Side-chain substitutions in a minibinder directed at the methyltransferase TrmO

The target is the tRNA (N6-threonylcarbamoyladenosine(37)-N6)-methyltransferase TrmO from Bacteroidota, or possibly one domain of it: MKLRYFFYFTFLFAMLNSIVYSQTMDSIVSYSPIGVFHTYYTSFTGAPRQGIQNPNTKGTIEIFDDYKEGLKYLSAFEYIIVLYHFNEVSGWDETIQPPGSDQSQEYGVFATRSPRRPNPIGFSIVKLEKIENGVLYVSGIDAFDNSPIIDIKPYLPSIDCIKSVQNNNAEVKFGHHDELFLNDSSFYR

The starting design is an 88-residue minibinder: MDEEIEELAEAAREGDVVRTSRAKNVILDEAMRRGGDESLFEAVAEVFERHGDAADDFRKEYFAQMVQAHLDVVGDSDGLRRALRALR

The predicted pose of the binder on its target:
Amino acid sequence: MKLRYFFYFTFLFAMLNSIVYSQTMDSIVSYSPIGVFHTYYTSFTGAPRQGIQNPNTKGTIEIFDDYKEGLKYLSAFEYIIVLYHFNEVSGWDETIQPPGSDQSQEYGVFATRSPRRPNPIGFSIVKLEKIENGVLYVSGIDAFDNSPIIDIKPYLPSIDCIKSVQNNNAEVKFGHHDELFLNDSSFYR
Amino acid sequence: MDEEIEELAEAAREGDVVRTSRAKNVILDEAMRRGGDESLFEAVAEVFERHGDAADDFRKEYFAQMVQAHLDVVGDSDGLRRALRALR
């Protein structure tokens, strides 16, 4: 093989590998945790999950030192939005059949709040009771212990509270929300 | 577990909620792995009896809920009941 054809093959091979590597890297979105959720839900306790209707469940959010300045004025808000990673979830389903729903009907995972989803991102609105030394003291928690914190935002009622008859009807029909509230009397303790 | 119990005692004495939470979880996880080791439950109780945060109701209830969750699983533990009394 002539020397110039060897160089062309080598350049082509390197260019193809670079293109594949770049596309793989460009298709990956990643985040660094900004903190850790400390709760009493562990794999050992399997403590009854009381859902968002149990405002008395307490937890703390540790914010890492590099991000503590981002907490300035957050204490002006009584409720905050917490985005976290579902640490205890592996795998996902394209569709689910919610308990108590129409047994012949499966719903797409994105029409549910199931933790078994392609990117297991948790979303909780919690009451912020105080902030002390980079630790958020919160209540109404439903996350597993040691869940990494992705982001925190204030709850903004003028933006985040949207009334919709259609959404209310869908919640009733799908049964997701009603099952969390109606089937566990411990929610009202 | 001696190092973890000492860390729990130091953290509780200093009022460090994060270190207390981590140390207690390590100790309680080990107790559960051993099938409900009562000596570890009693060690946790002794720390809270000695160094409990009497001035901060949030921290006490947070730790009490964690102790209660373990007691609910184990069903019968003098150590966990002692810890709960120290926190509530």

The site on the target combines strand residues, including His38, Lys58, Glu62, Lys130, Glu132 and Tyr137, with loop residues such as Tyr40, Phe44 and Thr45. The binder faces it mainly with helices 2 and 4. All structures and effects described here are model predictions, untested by experiment. Each variant carries one substitution in the binder and is compared with the parent sequence, the best design at that point, which changes only when a variant improves on it.

The substitution p.Val18Gln, in helix 2, probably leaves the binder holding the target far less tightly. The original valine packs against target His38 and Glu62, whereas with glutamine no reliable bound arrangement emerges. A longer, polar side chain may be hard to accommodate where a compact, nonpolar one sits.

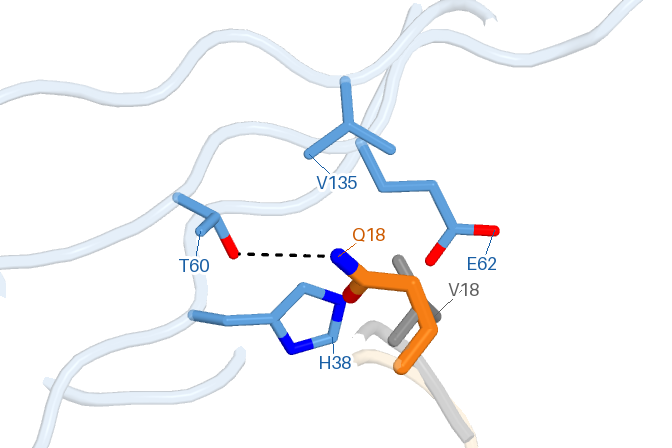
The p.Val18Gln substitution near target His38, Thr60, Glu62 and Val135, with the old side chain in gray, the new one in orange and target residues in blue. Each close-up shows one of several predicted models, with close polar atoms joined by dashes; the text goes by what most predictions agree on, which may be fewer bonds.

For p.Met32Trp, also in helix 2, the predicted verdict is an impaired binder. Both side chains lie against target Phe44, so the contacts alone do not explain the decline. The large, rigid indole may fit less easily than flexible methionine.

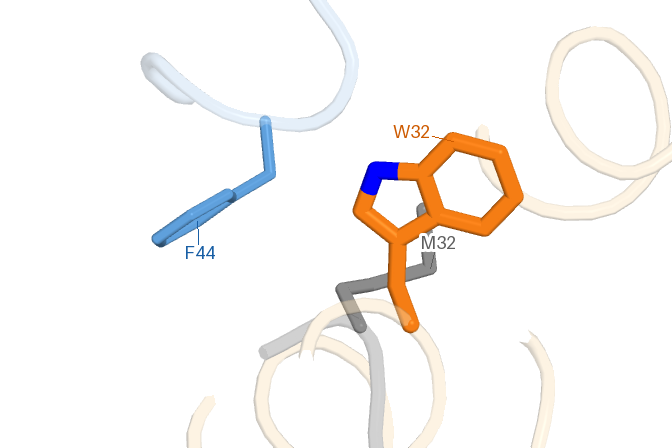
The p.Met32Trp substitution beside target Phe44.

In the p.Arg59Gln variant, the binder's modelled hold on the target is stronger. This helix 4 arginine forms a salt bridge with target Glu132 but also lies near the like charge of target Lys130. Glutamine gives up both interactions while still packing against and hydrogen bonding to target Tyr137, and binder Val18 gains a contact with target Val135. Relief of the repulsion plausibly outweighs the lost salt bridge. This variant becomes the parent sequence.

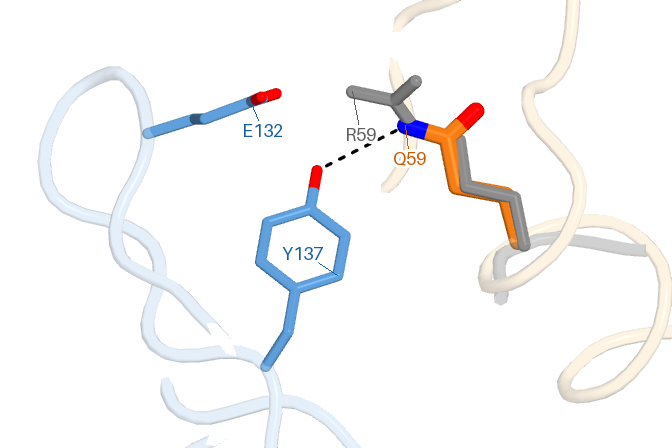
The p.Arg59Gln substitution with target Glu132 and Tyr137.

Introducing p.Gln65Leu into helix 4 lowers the predicted affinity. Leucine preserves the packing against target Tyr40, Thr57 and Lys58, but cannot reproduce glutamine's hydrogen bonds to the backbone of target Asn56 and Lys58. Those backbone groups are probably left covered without a polar partner.

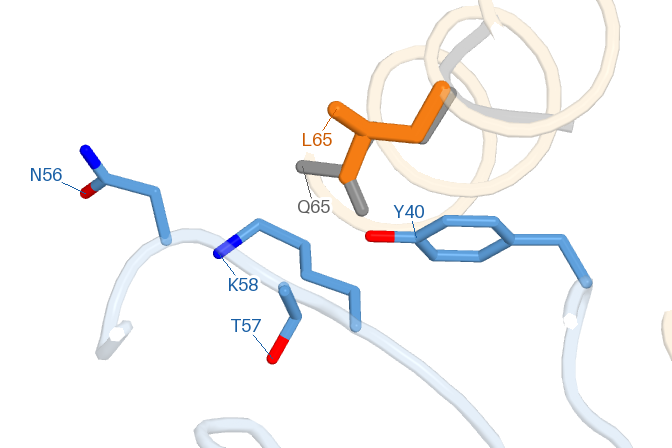
The p.Gln65Leu substitution among target Tyr40, Asn56, Thr57 and Lys58.

Against the target, the p.Phe63Tyr form is predicted to perform better than the parent sequence. Neither ring at this helix 4 position makes a persistent target contact, and the only interface change is that binder Val73 no longer touches target Thr45. The contacts do not account for the gain, which may arise within the binder. The substitution is carried forward alongside p.Arg59Gln.

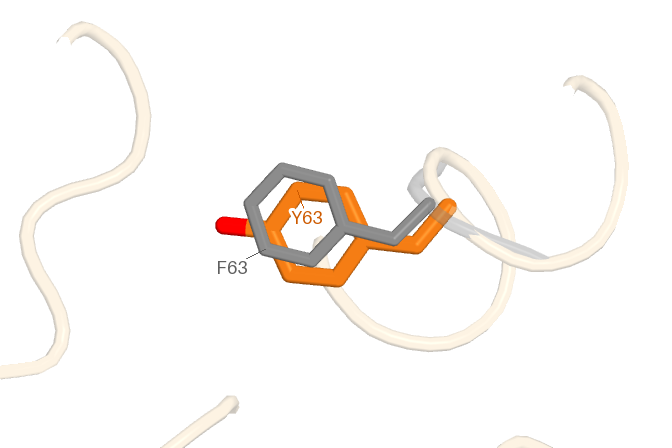
The p.Phe63Tyr substitution, with no target residue near enough to be drawn.

With p.His70Glu, the binder probably grips the target less tightly. The helix 4 histidine rests on target Thr45, which glutamate only grazes. Binder Arg22 also loses its packing on target His38, and binder Gln59 its packing on target Tyr137. The imidazole ring seems to cover this loop residue better than a carboxylate, which favors water.

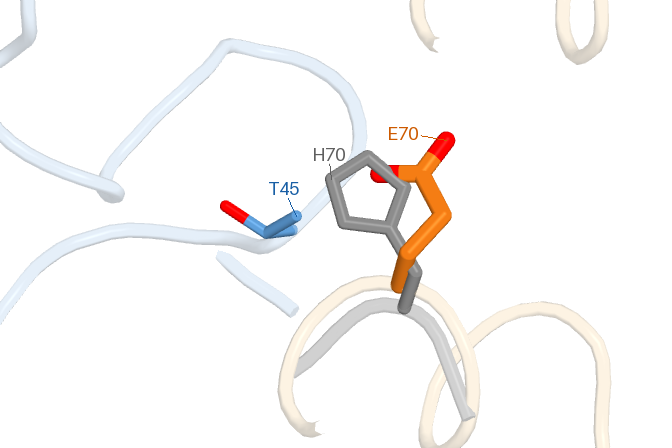
The p.His70Glu substitution next to target Thr45.

The p.Val18Lys variant is assessed computationally as a severely impaired binder. In the parent sequence, valine packs against target Glu62 and Val135. Lysine keeps the first contact and adds a salt bridge to that glutamate, but loses the second, amid some rearrangement elsewhere. Taken with the glutamine result, this suggests that the position needs a small nonpolar group more than a complementary charge.

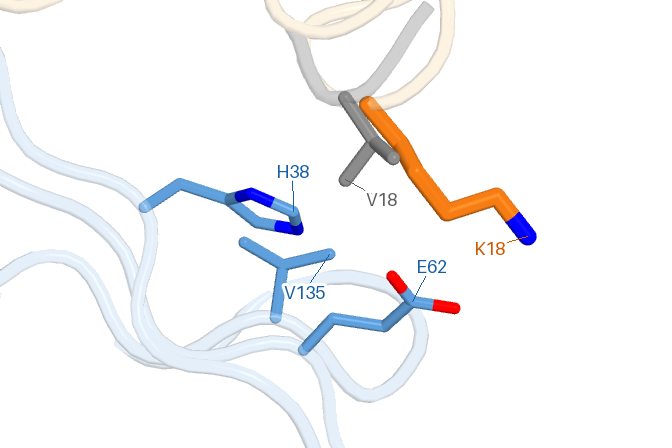
The p.Val18Lys substitution near target His38, Glu62 and Val135.

In the p.Met32Val variant, the computed hold on the target is essentially unchanged. Valine still reaches target Phe44. Binder Asn25 gains a hydrogen bond to the backbone of target Thr39, and binder Asp29 packs on and hydrogen bonds to target Thr42, while binder Arg22 leaves target His38. A smaller hydrophobic residue appears sufficient here, but it offers no clear advantage and methionine stays.

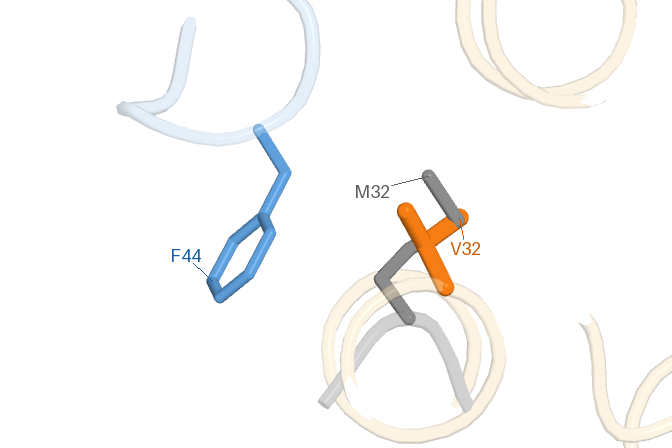
The p.Met32Val substitution beside target Phe44.

Introducing p.Arg33Gln into helix 2 keeps the predicted affinity about where it was. Arginine only brushes target Phe44, whereas glutamine packs against it. The closer contact apparently adds little, and the substitution is not retained.

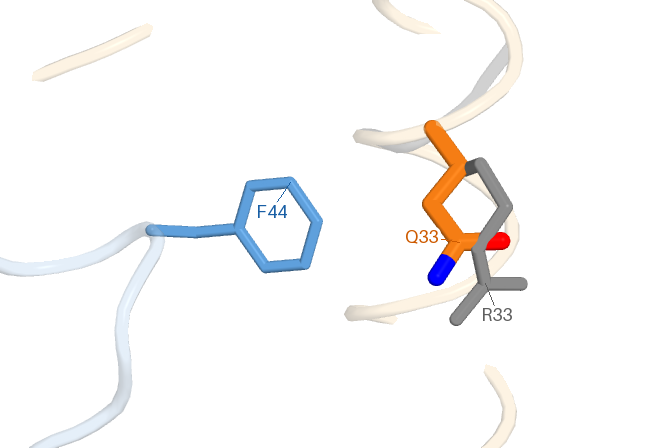
The p.Arg33Gln substitution beside target Phe44.

Tested again, now with Gln59 and Tyr63 in the binder, the p.Met32Trp form performs worse than the parent sequence in the model. The contact with target Phe44 persists, while binder Tyr62 gains target Thr60 and binder Arg22 loses target His38. Since valine is tolerated and tryptophan is unfavorable in both backgrounds, excess bulk is a reasonable explanation.

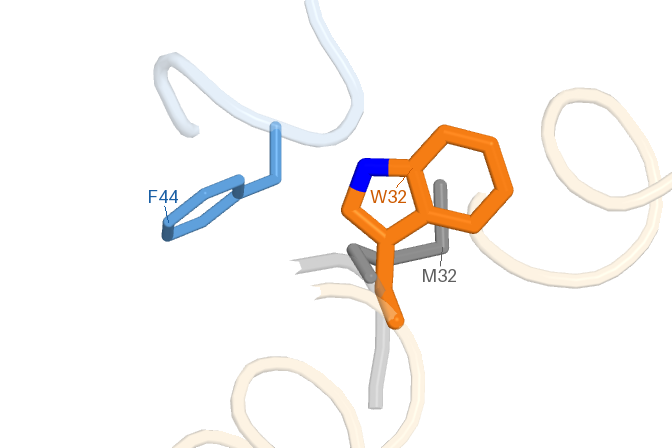
The p.Met32Trp substitution in the updated parent sequence, with target Phe44.

Binding is probably far weaker with p.Phe58Asp. This helix 4 phenylalanine packs against target Lys58, Glu129, Tyr137 and Val138, and with aspartate the model finds no dependable placement for the binder. A short, charged side chain presumably cannot replace the ring's broad nonpolar surface, and it may also be repelled by target Glu129.

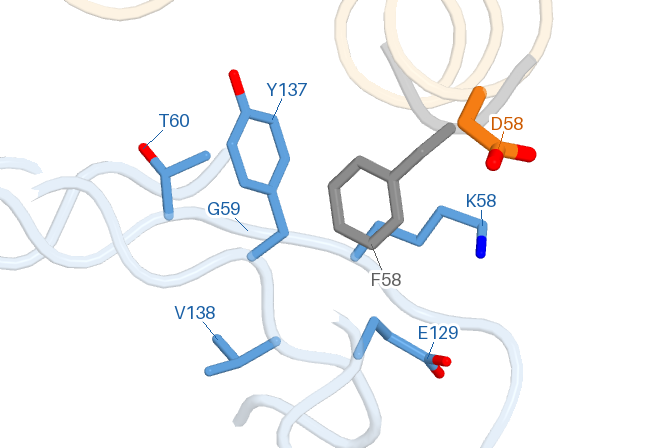
The p.Phe58Asp substitution among target Lys58, Gly59, Thr60, Glu129, Tyr137 and Val138.

The prediction for p.Ala69Leu, in helix 4, is a greatly impaired binder. Alanine fits against target Tyr40 and Thr45, and leucine touches both as well as target Tyr41. Binder Tyr62 and Gln65 make new contacts with target Tyr40, but binder Arg22 and Gln59 lose their packing on target His38 and Tyr137, respectively. The larger side chain may wedge the helix out of position, so added contacts need not mean a better fit.

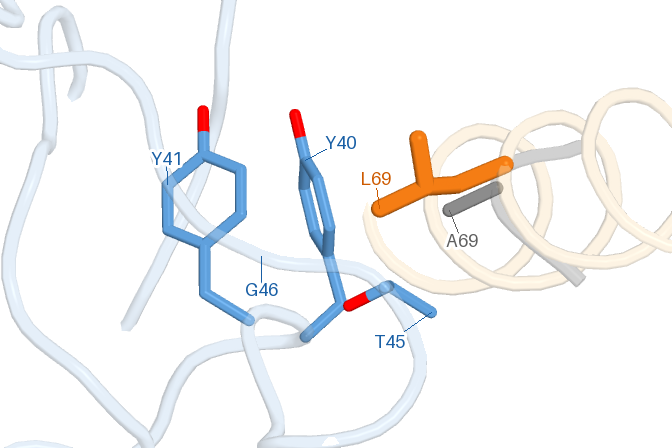
The p.Ala69Leu substitution against target Tyr40, Tyr41, Thr45 and Gly46.

In the p.Glu61Arg variant, the expected hold on the target is much weaker. Both residues at this helix 4 position pack against target Lys58, but arginine brings a positive charge close to the lysine's own. Binder Arg22 and Gln59 again lose packing, although binder Tyr62 gains target Thr60. Electrostatic repulsion is the likeliest cause.

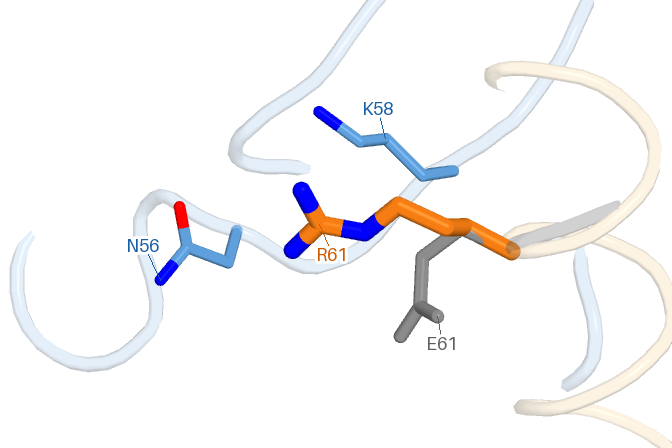
The p.Glu61Arg substitution near target Asn56 and Lys58.

Introducing p.Asp29Gln into helix 2 leaves the modelled affinity much the same. Either side chain packs against target Phe44, and binder Tyr62 picks up target Thr60. The negative charge seems dispensable here, but without an improvement aspartate remains.

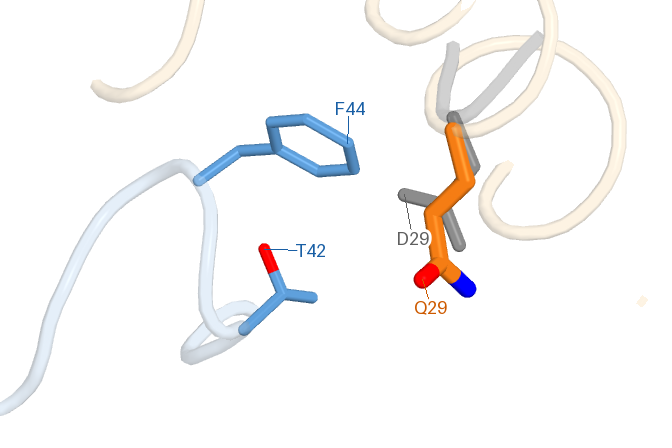
The p.Asp29Gln substitution with target Thr42 and Phe44.

Against the target, the p.Lys24Ala form is computed to outperform the parent sequence. Neither residue at this helix 2 position has a lasting target contact. Binder Asn25 gains a hydrogen bond to the backbone of target Thr39, binder Asp29 packs on and hydrogen bonds to target Thr42, and binder Arg22 loses target His38. The same shifts accompany p.Met32Val without benefit, so they do not by themselves explain the gain. Alanine's strong helical propensity may contribute. This variant becomes the parent sequence.

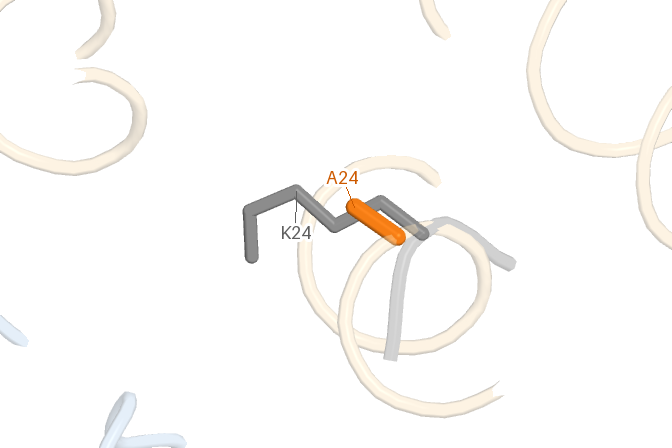
The p.Lys24Ala substitution, with no target residue close enough to appear.

The substitution p.Tyr62Gln, in helix 4, probably loosens binding. Tyrosine hydrogen bonds to the backbone of target His38 and packs across target Thr39, Tyr40, Lys58, Gly59 and Thr60. Glutamine keeps target Lys58 and Gly59 and hydrogen bonds to target Thr60, but no longer engages target residues 38 to 40. The ring and its hydroxyl appear to bridge two stretches of the target that glutamine cannot span.

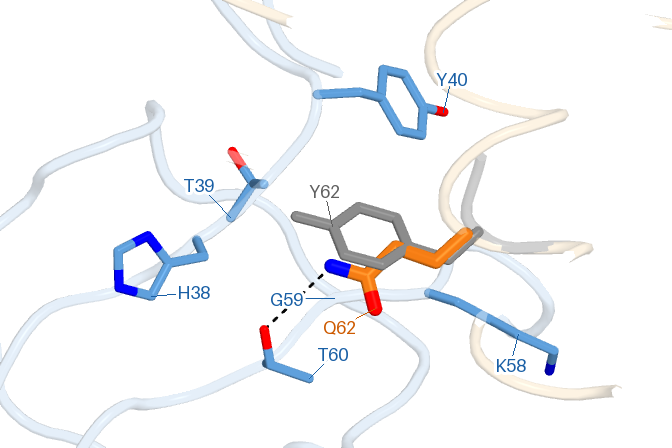
The p.Tyr62Gln substitution among target His38, Thr39, Tyr40, Lys58, Gly59 and Thr60.

The best design overall combines p.Lys24Ala, p.Arg59Gln and p.Phe63Tyr. It is predicted to be far better than the starting design, and its interface is modelled with confidence. Its sequence is: MDEEIEELAEAAREGDVVRTSRAANVILDEAMRRGGDESLFEAVAEVFERHGDAADDFQKEYYAQMVQAHLDVVGDSDGLRRALRALR

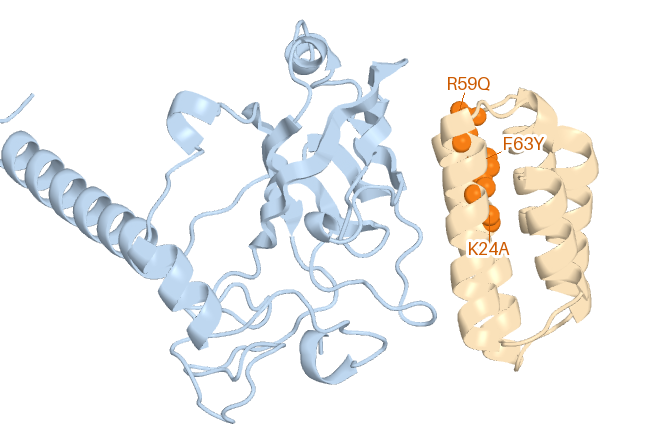
The final complex, with the target in pale blue, the binder in pale orange and the side chains that differ from the start as orange spheres.

The predictions favor a binder whose helix 4 carries much of the interface. They call for aromatic residues at binder positions 58 and 62, with phenylalanine against target Tyr137 and Val138 and tyrosine reaching the backbone of target His38. Binder Gln65 supplies hydrogen bonds to the target backbone, Ala69 fits the apparently narrow space by target Tyr40 and Thr45, and His70 covers that threonine. In helix 2, the models prefer a compact nonpolar residue at position 18 and a hydrophobic one of moderate size at position 32, while positions 29 and 33 tolerate glutamine. Away from direct contact, they favor Ala24 and Tyr63 in the binder, for reasons that remain uncertain.

The predictions argue against positive charge at binder positions 59 and 61, near target Lys130 and Lys58, where glutamine and glutamate, respectively, do better. They also disfavor added bulk at binder positions 32 and 69, long polar side chains at 18, acidic ones at 58 and 70, and a purely hydrophobic replacement at 65.